Side-chain replacements in a minibinder against an Mrr domain-containing protein

The target was a restriction endonuclease type IV Mrr domain-containing protein from Pseudomonadota.

Target sequence: MAGEFCKYLNREDPVTDTPEEILARSASVLNSALEADVLDRVRNAGHSFLELVVVDLLIRMGYGGGDPENGRVTGQKGDGGIDGTIREDALGLDEVYVQAKKYADGNRVGESELRNFAGAIDAAGTTKGVFVTTSGFTKSAVEYVDRSPKRIILIDGERLAQLMVRHGIGVRTRETWEIKRIDEDYFDQEAL

Starting sequence of the 64-residue minibinder: MSRYDLEEQAFQVTKNYAKQQIEEGEMSDEELVDLLVKYLKVTEYDASEEEKRAIARRVLAALR

Predicted structure:
Amino acid sequence: MAGEFCKYLNREDPVTDTPEEILARSASVLNSALEADVLDRVRNAGHSFLELVVVDLLIRMGYGGGDPENGRVTGQKGDGGIDGTIREDALGLDEVYVQAKKYADGNRVGESELRNFAGAIDAAGTTKGVFVTTSGFTKSAVEYVDRSPKRIILIDGERLAQLMVRHGIGVRTRETWEIKRIDEDYFDQEAL
Amino acid sequence: MSRYDLEEQAFQVTKNYAKQQIEEGEMSDEELVDLLVKYLKVTEYDASEEEKRAIARRVLAALR
Repeated sequence: MAGEFCKYLNREDPVTDTPEEILARSASVLNSALEADVLDRVRNAGHSFLELVVVDLLIRMGYGGGDPENGRVTGQKGDGGIDGTIREDALGLDEVYVQAKKYADGNRVGESELRNFAGAIDAAGTTKGVFVTTSGFTKSAVEYVDRSPKRIILIDGERLAQLMVRHGIGVRTRETWEIKRIDEDYFDQEAL
Repeated sequence: MSRYDLEEQAFQVTKNYAKQQIEEGEMSDEELVDLLVKYLKVTEYDASEEEKRAIARRVLAALR
């Protein structure tokens, strides 16, 4: 009976039980479940929907100066895949080449596809790219981008869902919990 | 978004990525940590390399 009868009879590791750690784990569980639902819904939508989501996300992250008018993807130029640039006004770094691929979870993006993507960045005349997939990236894909001189950002399906939740895309606030502290000024007897 | 919340987000996606990489082939612990640091870099987690290694080692510990 020793293991089951231990003094606390709990499933939690005692060394992980500060109130803040419990709160963080609970929030992570709720967010992970929501993110999984978001990702599933994105995967079950059409390719055009993924393009809209990606543009919306990039605008909310500050691309295009945050102006929805600057967030147009310039057509579908490839073989029916989602690709194009996000534009700003005529100043500065005003184009980022974007590609989004809706793949099943097991269909991962490899190095050869990212090598082609790097070439498309060059052809677009820009220096930055964002590659989004609803699946994931192989080890060789990650290593290719890491050693590339180009500024390429990779967003896999789980990161996409996480960013959507963070930026309020496809989700709404359910409730807000405030953690308060003592207002020391209120209790300062010399101030009263 | 608190700094703590952002770190937890990075930990979760990195852990899921690590699980899938382990399933696809054998990796030493140091090879996995190096890959996860690269993953954090290319997914633009805004942190020092030392902070990224701490997350990667935390992920490794969670997968034992």

All structures were computer models, and all effects on binding were predicted from them rather than measured.

The first mutant, Q21M/V42T, had a higher predicted affinity than the starting design. In binder helix 1, Q21 had only grazed the target, whereas methionine lay against target K139, whose long side chain offers a partly nonpolar surface. In helix 2, T42 preserved the backbone hydrogen bond to target L154 and the packing against target V145 and L154, consistent with threonine sharing the branched shape of valine, although contact with target V142 and D146 lapsed. Binder Q12 also gained a hydrogen bond to target E35. The two replacements were not separated, and both were carried forward in the current lead.

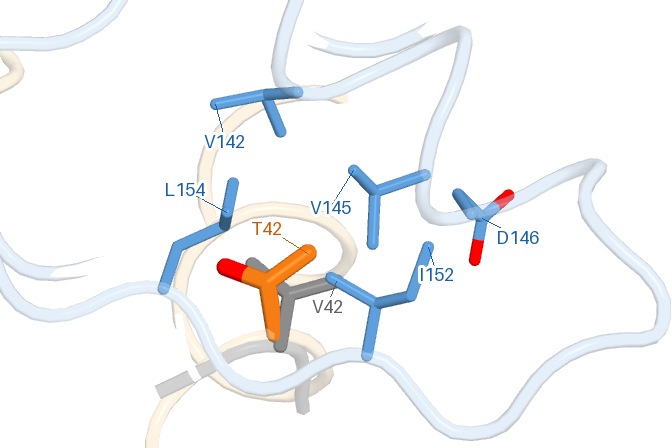
V42T beside target V142, V145, D146 and L154, with the old side chain in gray, the new one in orange and target residues in blue. The close-ups each come from a single predicted structure, whose polar contacts are dashed; the text follows the consensus of the predictions, so the two can differ.

Adding Q9E/T43M/E44G was predicted to boost binding. In helix 1, Q9 had hydrogen-bonded to target R166; the negatively charged E9 formed salt bridges with both target R159 and R166 and kept the backbone hydrogen bond to target Q162. M43 in helix 2 rested on target R159, where threonine had made little contact. The loop residue E44 had paired with that same arginine and touched target M61 and L163, all of which glycine gave up. An acid reaching both arginines plausibly outweighed this loss, though no replacement was tested alone. This mutant became the current lead.

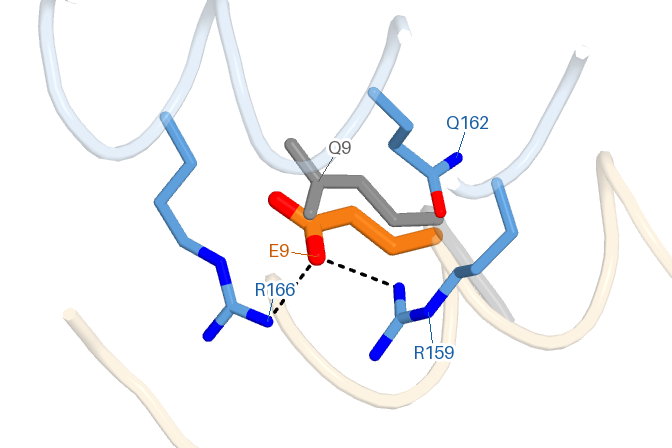
Q9E with target R159, Q162 and R166.

E9T/M43Y was computed to be strongly unfavorable. The short, neutral T9 still touched target Q162 but made neither salt bridge. Y43 added hydrogen bonds to target R159 and Q162, which apparently could not make up for the missing charge pairs. The current lead was retained.

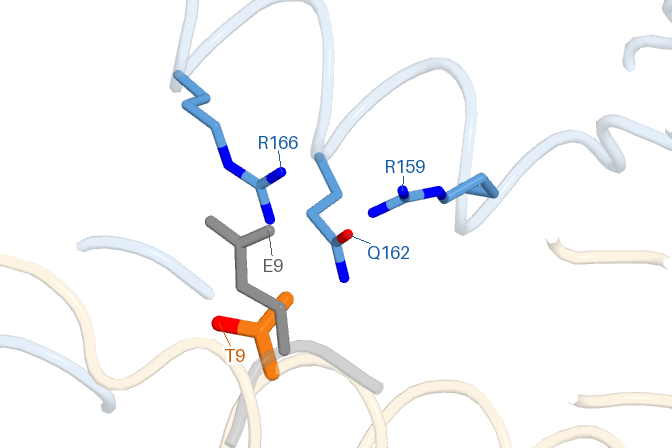
E9T with target R159, Q162 and R166.

Predicted affinity was much lower for E9Q/E24D/K41M than for the current lead. The mutant could not be placed reliably on the target, so only the former contacts offered clues. All three positions had formed salt bridges: E9 with target R159 and R166, E24 in helix 1 with target R108, and K41 in helix 2 with target D146. Aspartate retains its charge, making neutralization at positions 9 and 41 the likelier cause.

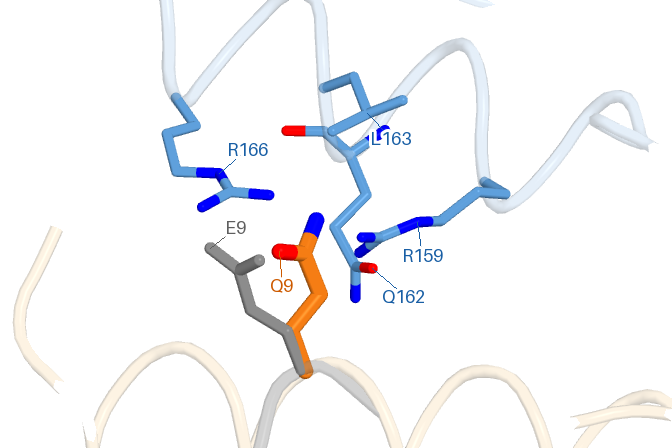
E9Q superimposed on the current lead's pose, near target R159, Q162, L163 and R166.

M21Q/T42V/G44E, which restored three starting residues, was expected to reduce affinity sharply. No dependable binding mode emerged. In the current lead, M21 had contacted target K139, T42 had adjoined the target strand at L154, and G44 had just brushed target I153. The restored residues had all been compatible with the starting interface, so context probably mattered; E44 might, for example, have competed with the newer E9 for target R159.

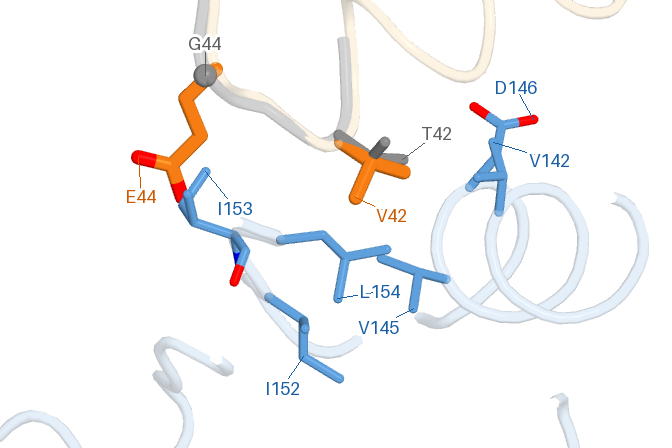
T42V/G44E superimposed on the current lead's pose, near target V145, D146, I153 and L154.

N16K/Q20Y/Y39K was predicted to be very harmful. Previously, N16 in helix 1 had hydrogen-bonded to target E158, Y39 in helix 2 had done so to target D156, and Q20 had made little contact. The mutant sat differently on the target. K16 formed salt bridges with target D156 and E158, K39 paired with target D146, and Y20 hydrogen-bonded to target D156 and the F137 backbone. These seemingly attractive contacts did not explain the decline, although they came at the expense of the original arrangement.

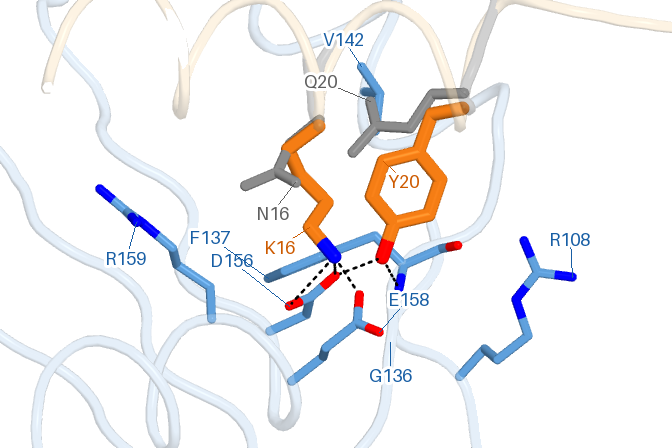
N16K/Q20Y with the earlier binder superimposed on the new pose, near target F137, V142, D156 and E158.

With N16Y/Y17H, predicted affinity was far lower, and the bound geometry was uncertain. In the current lead, Y17 had reached from helix 1 to hydrogen-bond with the backbone of target F137 and T138. Histidine may have been too short to reach that loop, while a bulky ring at position 16 may have fitted poorly against target E158.

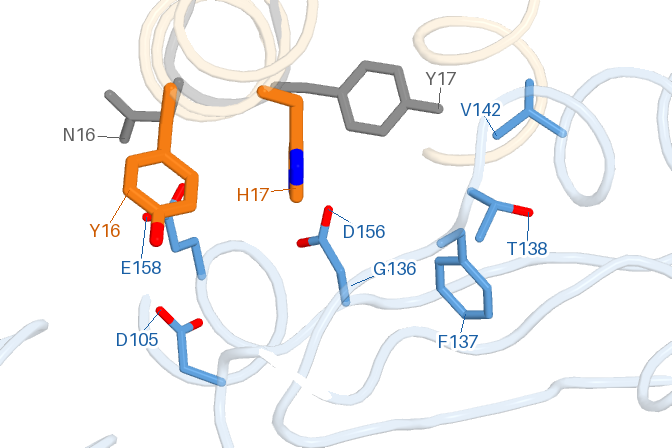
N16Y/Y17H overlaid on the current lead's pose, near target F137, T138, D156 and E158.

E9Y/V13T/M21F was predicted to diminish binding greatly, and it yielded no trustworthy complex. Tyrosine removed the charge facing the two target arginines. Threonine introduced a hydroxyl where V13 had packed against target E158 and R159, and phenylalanine put a rigid ring in place of the flexible methionine beside target K139. Any of these helix 1 changes could have contributed.

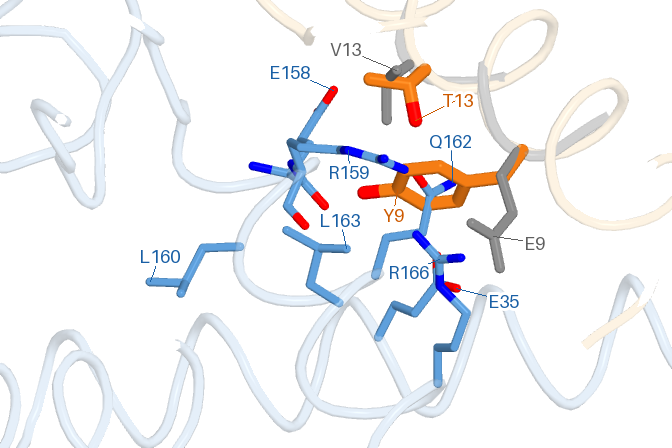
E9Y/V13T overlaid on the current lead's pose, near target E158, R159, Q162 and R166.

The mutant E9Y/T42P was computed to be highly unfavorable, with no well-defined placement. Besides losing the acid at position 9, it put proline where the binder backbone had hydrogen-bonded to target L154. Proline lacks an amide hydrogen and tends to distort helices, so it may have disrupted this pairing.

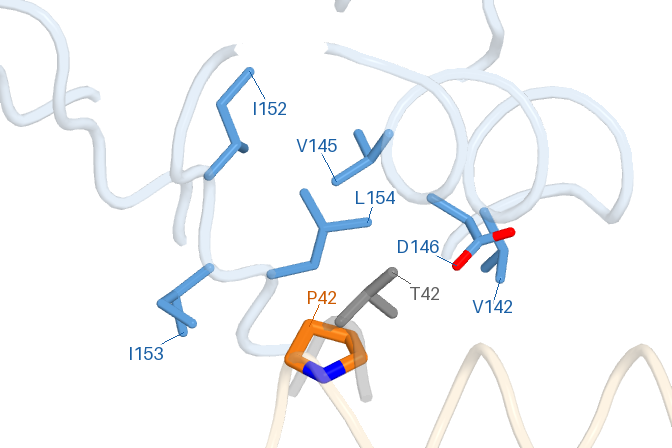
T42P overlaid on the current lead's pose, near target V145, D146 and L154.

L6M/N16Q was predicted to be harmless, leaving affinity about unchanged. Position 6 in helix 1 scarcely reached target R166 with either side chain. Q16 stayed against target E158 but lost the hydrogen bond made by asparagine, suggesting that this bond was dispensable. Neither replacement was carried forward.

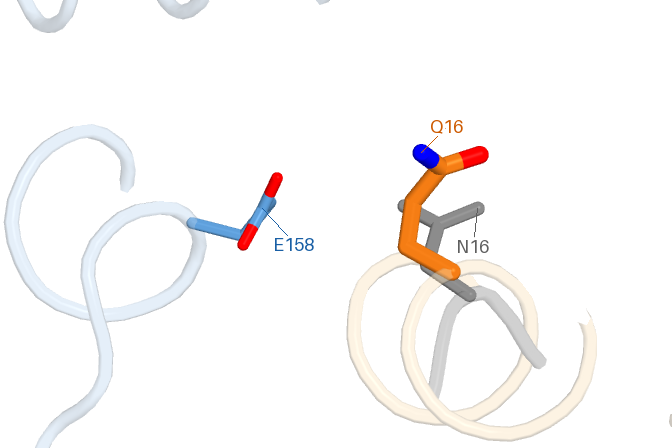
N16Q beside target E158.

A large reduction in affinity was expected for E9M/L35F/G44A, whose interface could not be modelled with any certainty. Methionine has roughly the reach of glutamate but cannot form its salt bridges. Phenylalanine may also have crowded the site where L35, in helix 2, had fitted against target K139 and V142, and alanine may have restricted the loop at position 44.

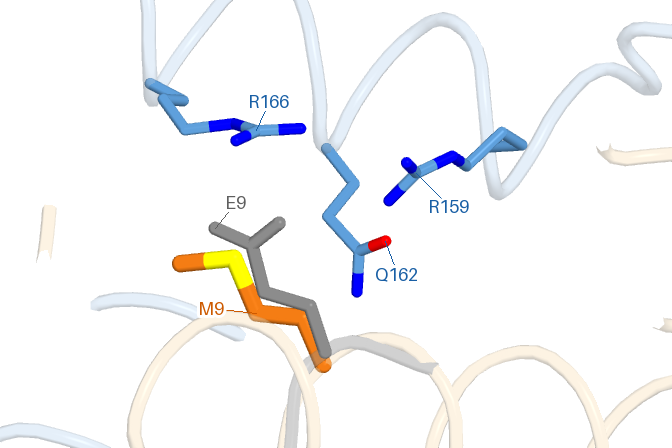
E9M superimposed on the current lead's pose, near target R159, Q162 and R166.

Y17I/T42A was predicted to be severely harmful, and no reliable orientation was found. The isoleucine side chain could not supply the hydrogen bonds from Y17 to the backbone of target F137 and T138. Alanine could in principle keep the backbone bond at position 42, but offered less surface to target V145, D146 and L154. Both helices may therefore have lost support.

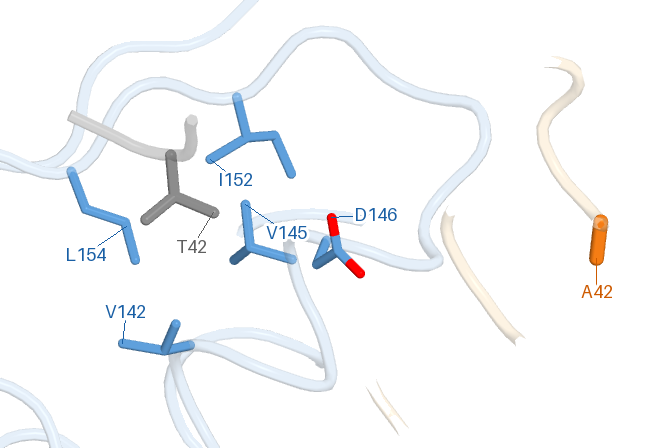
T42A superimposed on the current lead's pose, near target V145, D146 and L154.

For E9Q/M21Q, predicted affinity was much lower, and the binding mode was unresolved. Both glutamines had been present in the starting design. Because glutamine nearly matches glutamate in shape, the result pointed to the value of charge at position 9, although loss of the M21 contact with target K139 could also have been responsible.

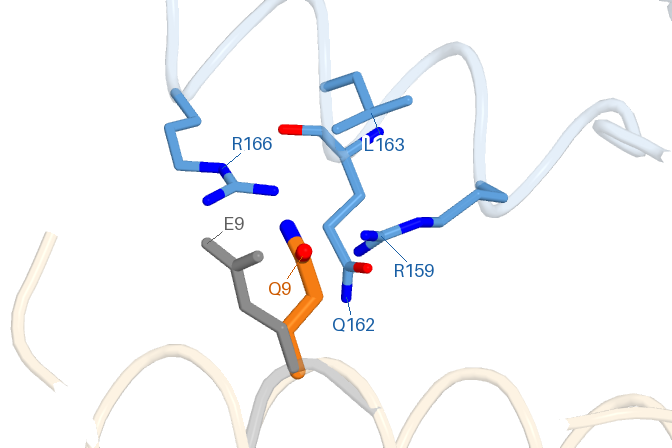
E9Q overlaid on the current lead's pose, near target R159, Q162, L163 and R166.

E24D/M43S was computed to be essentially neutral. The shorter D24 kept the salt bridge to target R108 while giving up the packing against it, and S43 lost the contact of methionine with target R159. Charge thus seemed more important than length at position 24, and a large side chain appeared unnecessary at position 43. The current lead was kept.

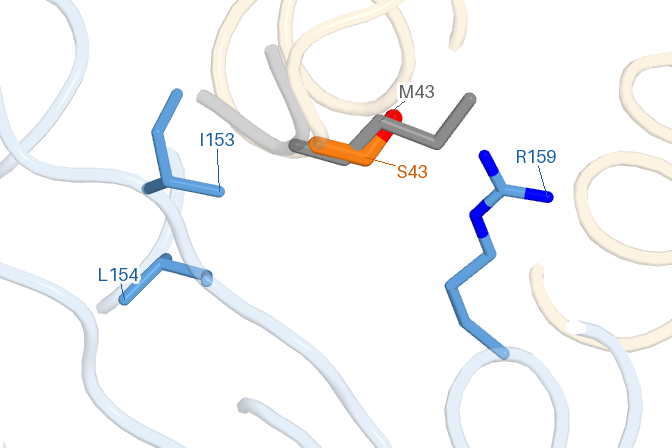
M43S with target I153, L154 and R159.

E24R/G44L was predicted to diminish binding substantially. No credible complex was obtained, but arginine at position 24 would have exchanged a salt bridge for likely repulsion from target R108. Leucine also added bulk and reduced backbone freedom in the loop near target I153, so the charge reversal could not be assigned the whole effect.

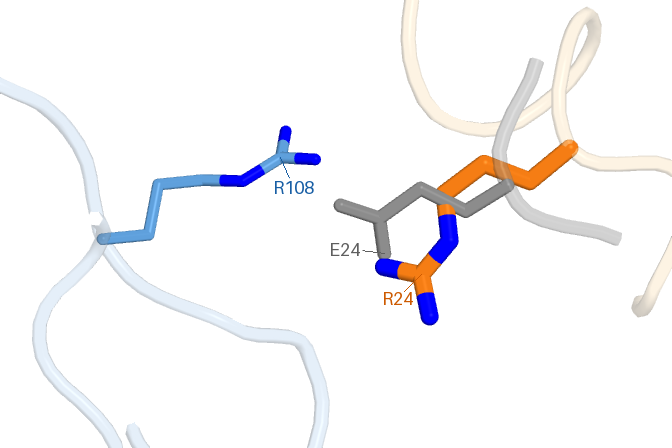
E24R overlaid on the current lead's pose, beside target R108.

E24Q/L35M/T42K was expected to reduce affinity greatly, and its position on the target remained unclear. Glutamine removed the charge paired with target R108, and methionine altered the side chain facing target K139 and V142. A long, charged lysine was probably also a poor match for the site against target V145 and L154, which had accommodated valine and threonine.

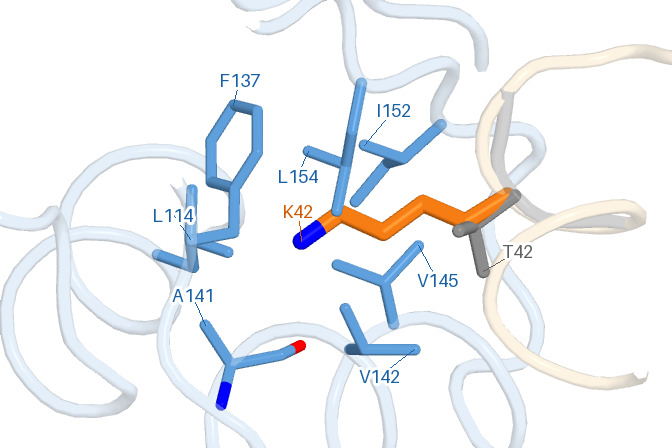
T42K superimposed on the current lead's pose, near target F137, V142, V145, I152 and L154.

The best design overall was the second mutant, which carried Q9E/Q21M/V42T/T43M/E44G relative to the start. Its predicted affinity was far higher than that of the starting design, and its interface was modelled with confidence.

Final sequence: MSRYDLEEEAFQVTKNYAKQMIEEGEMSDEELVDLLVKYLKTMGYDASEEEKRAIARRVLAALR

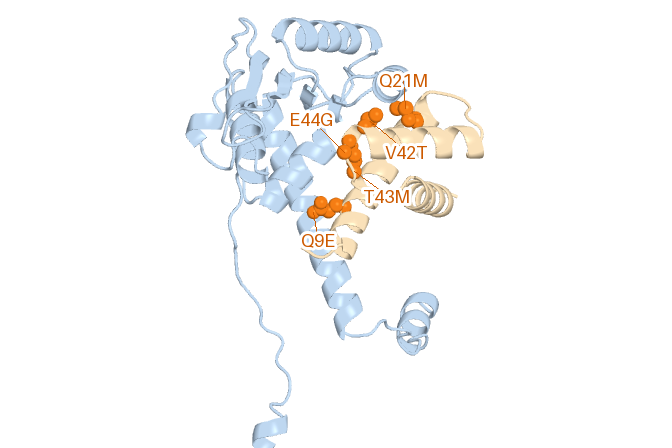
The final complex, with the target in pale blue, the binder in pale orange and side chains that differ from the start as orange spheres.

Taken together, the predictions favored a binder whose two contacting helices matched the target's scattered charges, although every preference was inferred from combined replacements. On helix 1, they favored glutamate at position 9 against target R159 and R166, an acid of either length at position 24 against target R108, and tyrosine at position 17 to reach the backbone of target F137 and T138. Nonpolar V13 lay against target E158 and R159, and M21 against target K139. On helix 2, the favored design placed L35 on target K139 and V142, Y39 on target D156, and K41 opposite target D146. Position 42 suited a compact, branched residue such as threonine, which packed on target V145 while keeping the backbone bond to target L154.

Binder positions 6, 16 and 43 tolerated methionine, glutamine and serine, respectively, and glycine was retained at position 44. The predictions disfavored combinations that removed the acid at position 9 or 24, replaced either interface tyrosine, or put proline, alanine or lysine at position 42. They also favored preserving the established binding arrangement over gaining new salt bridges in a different one.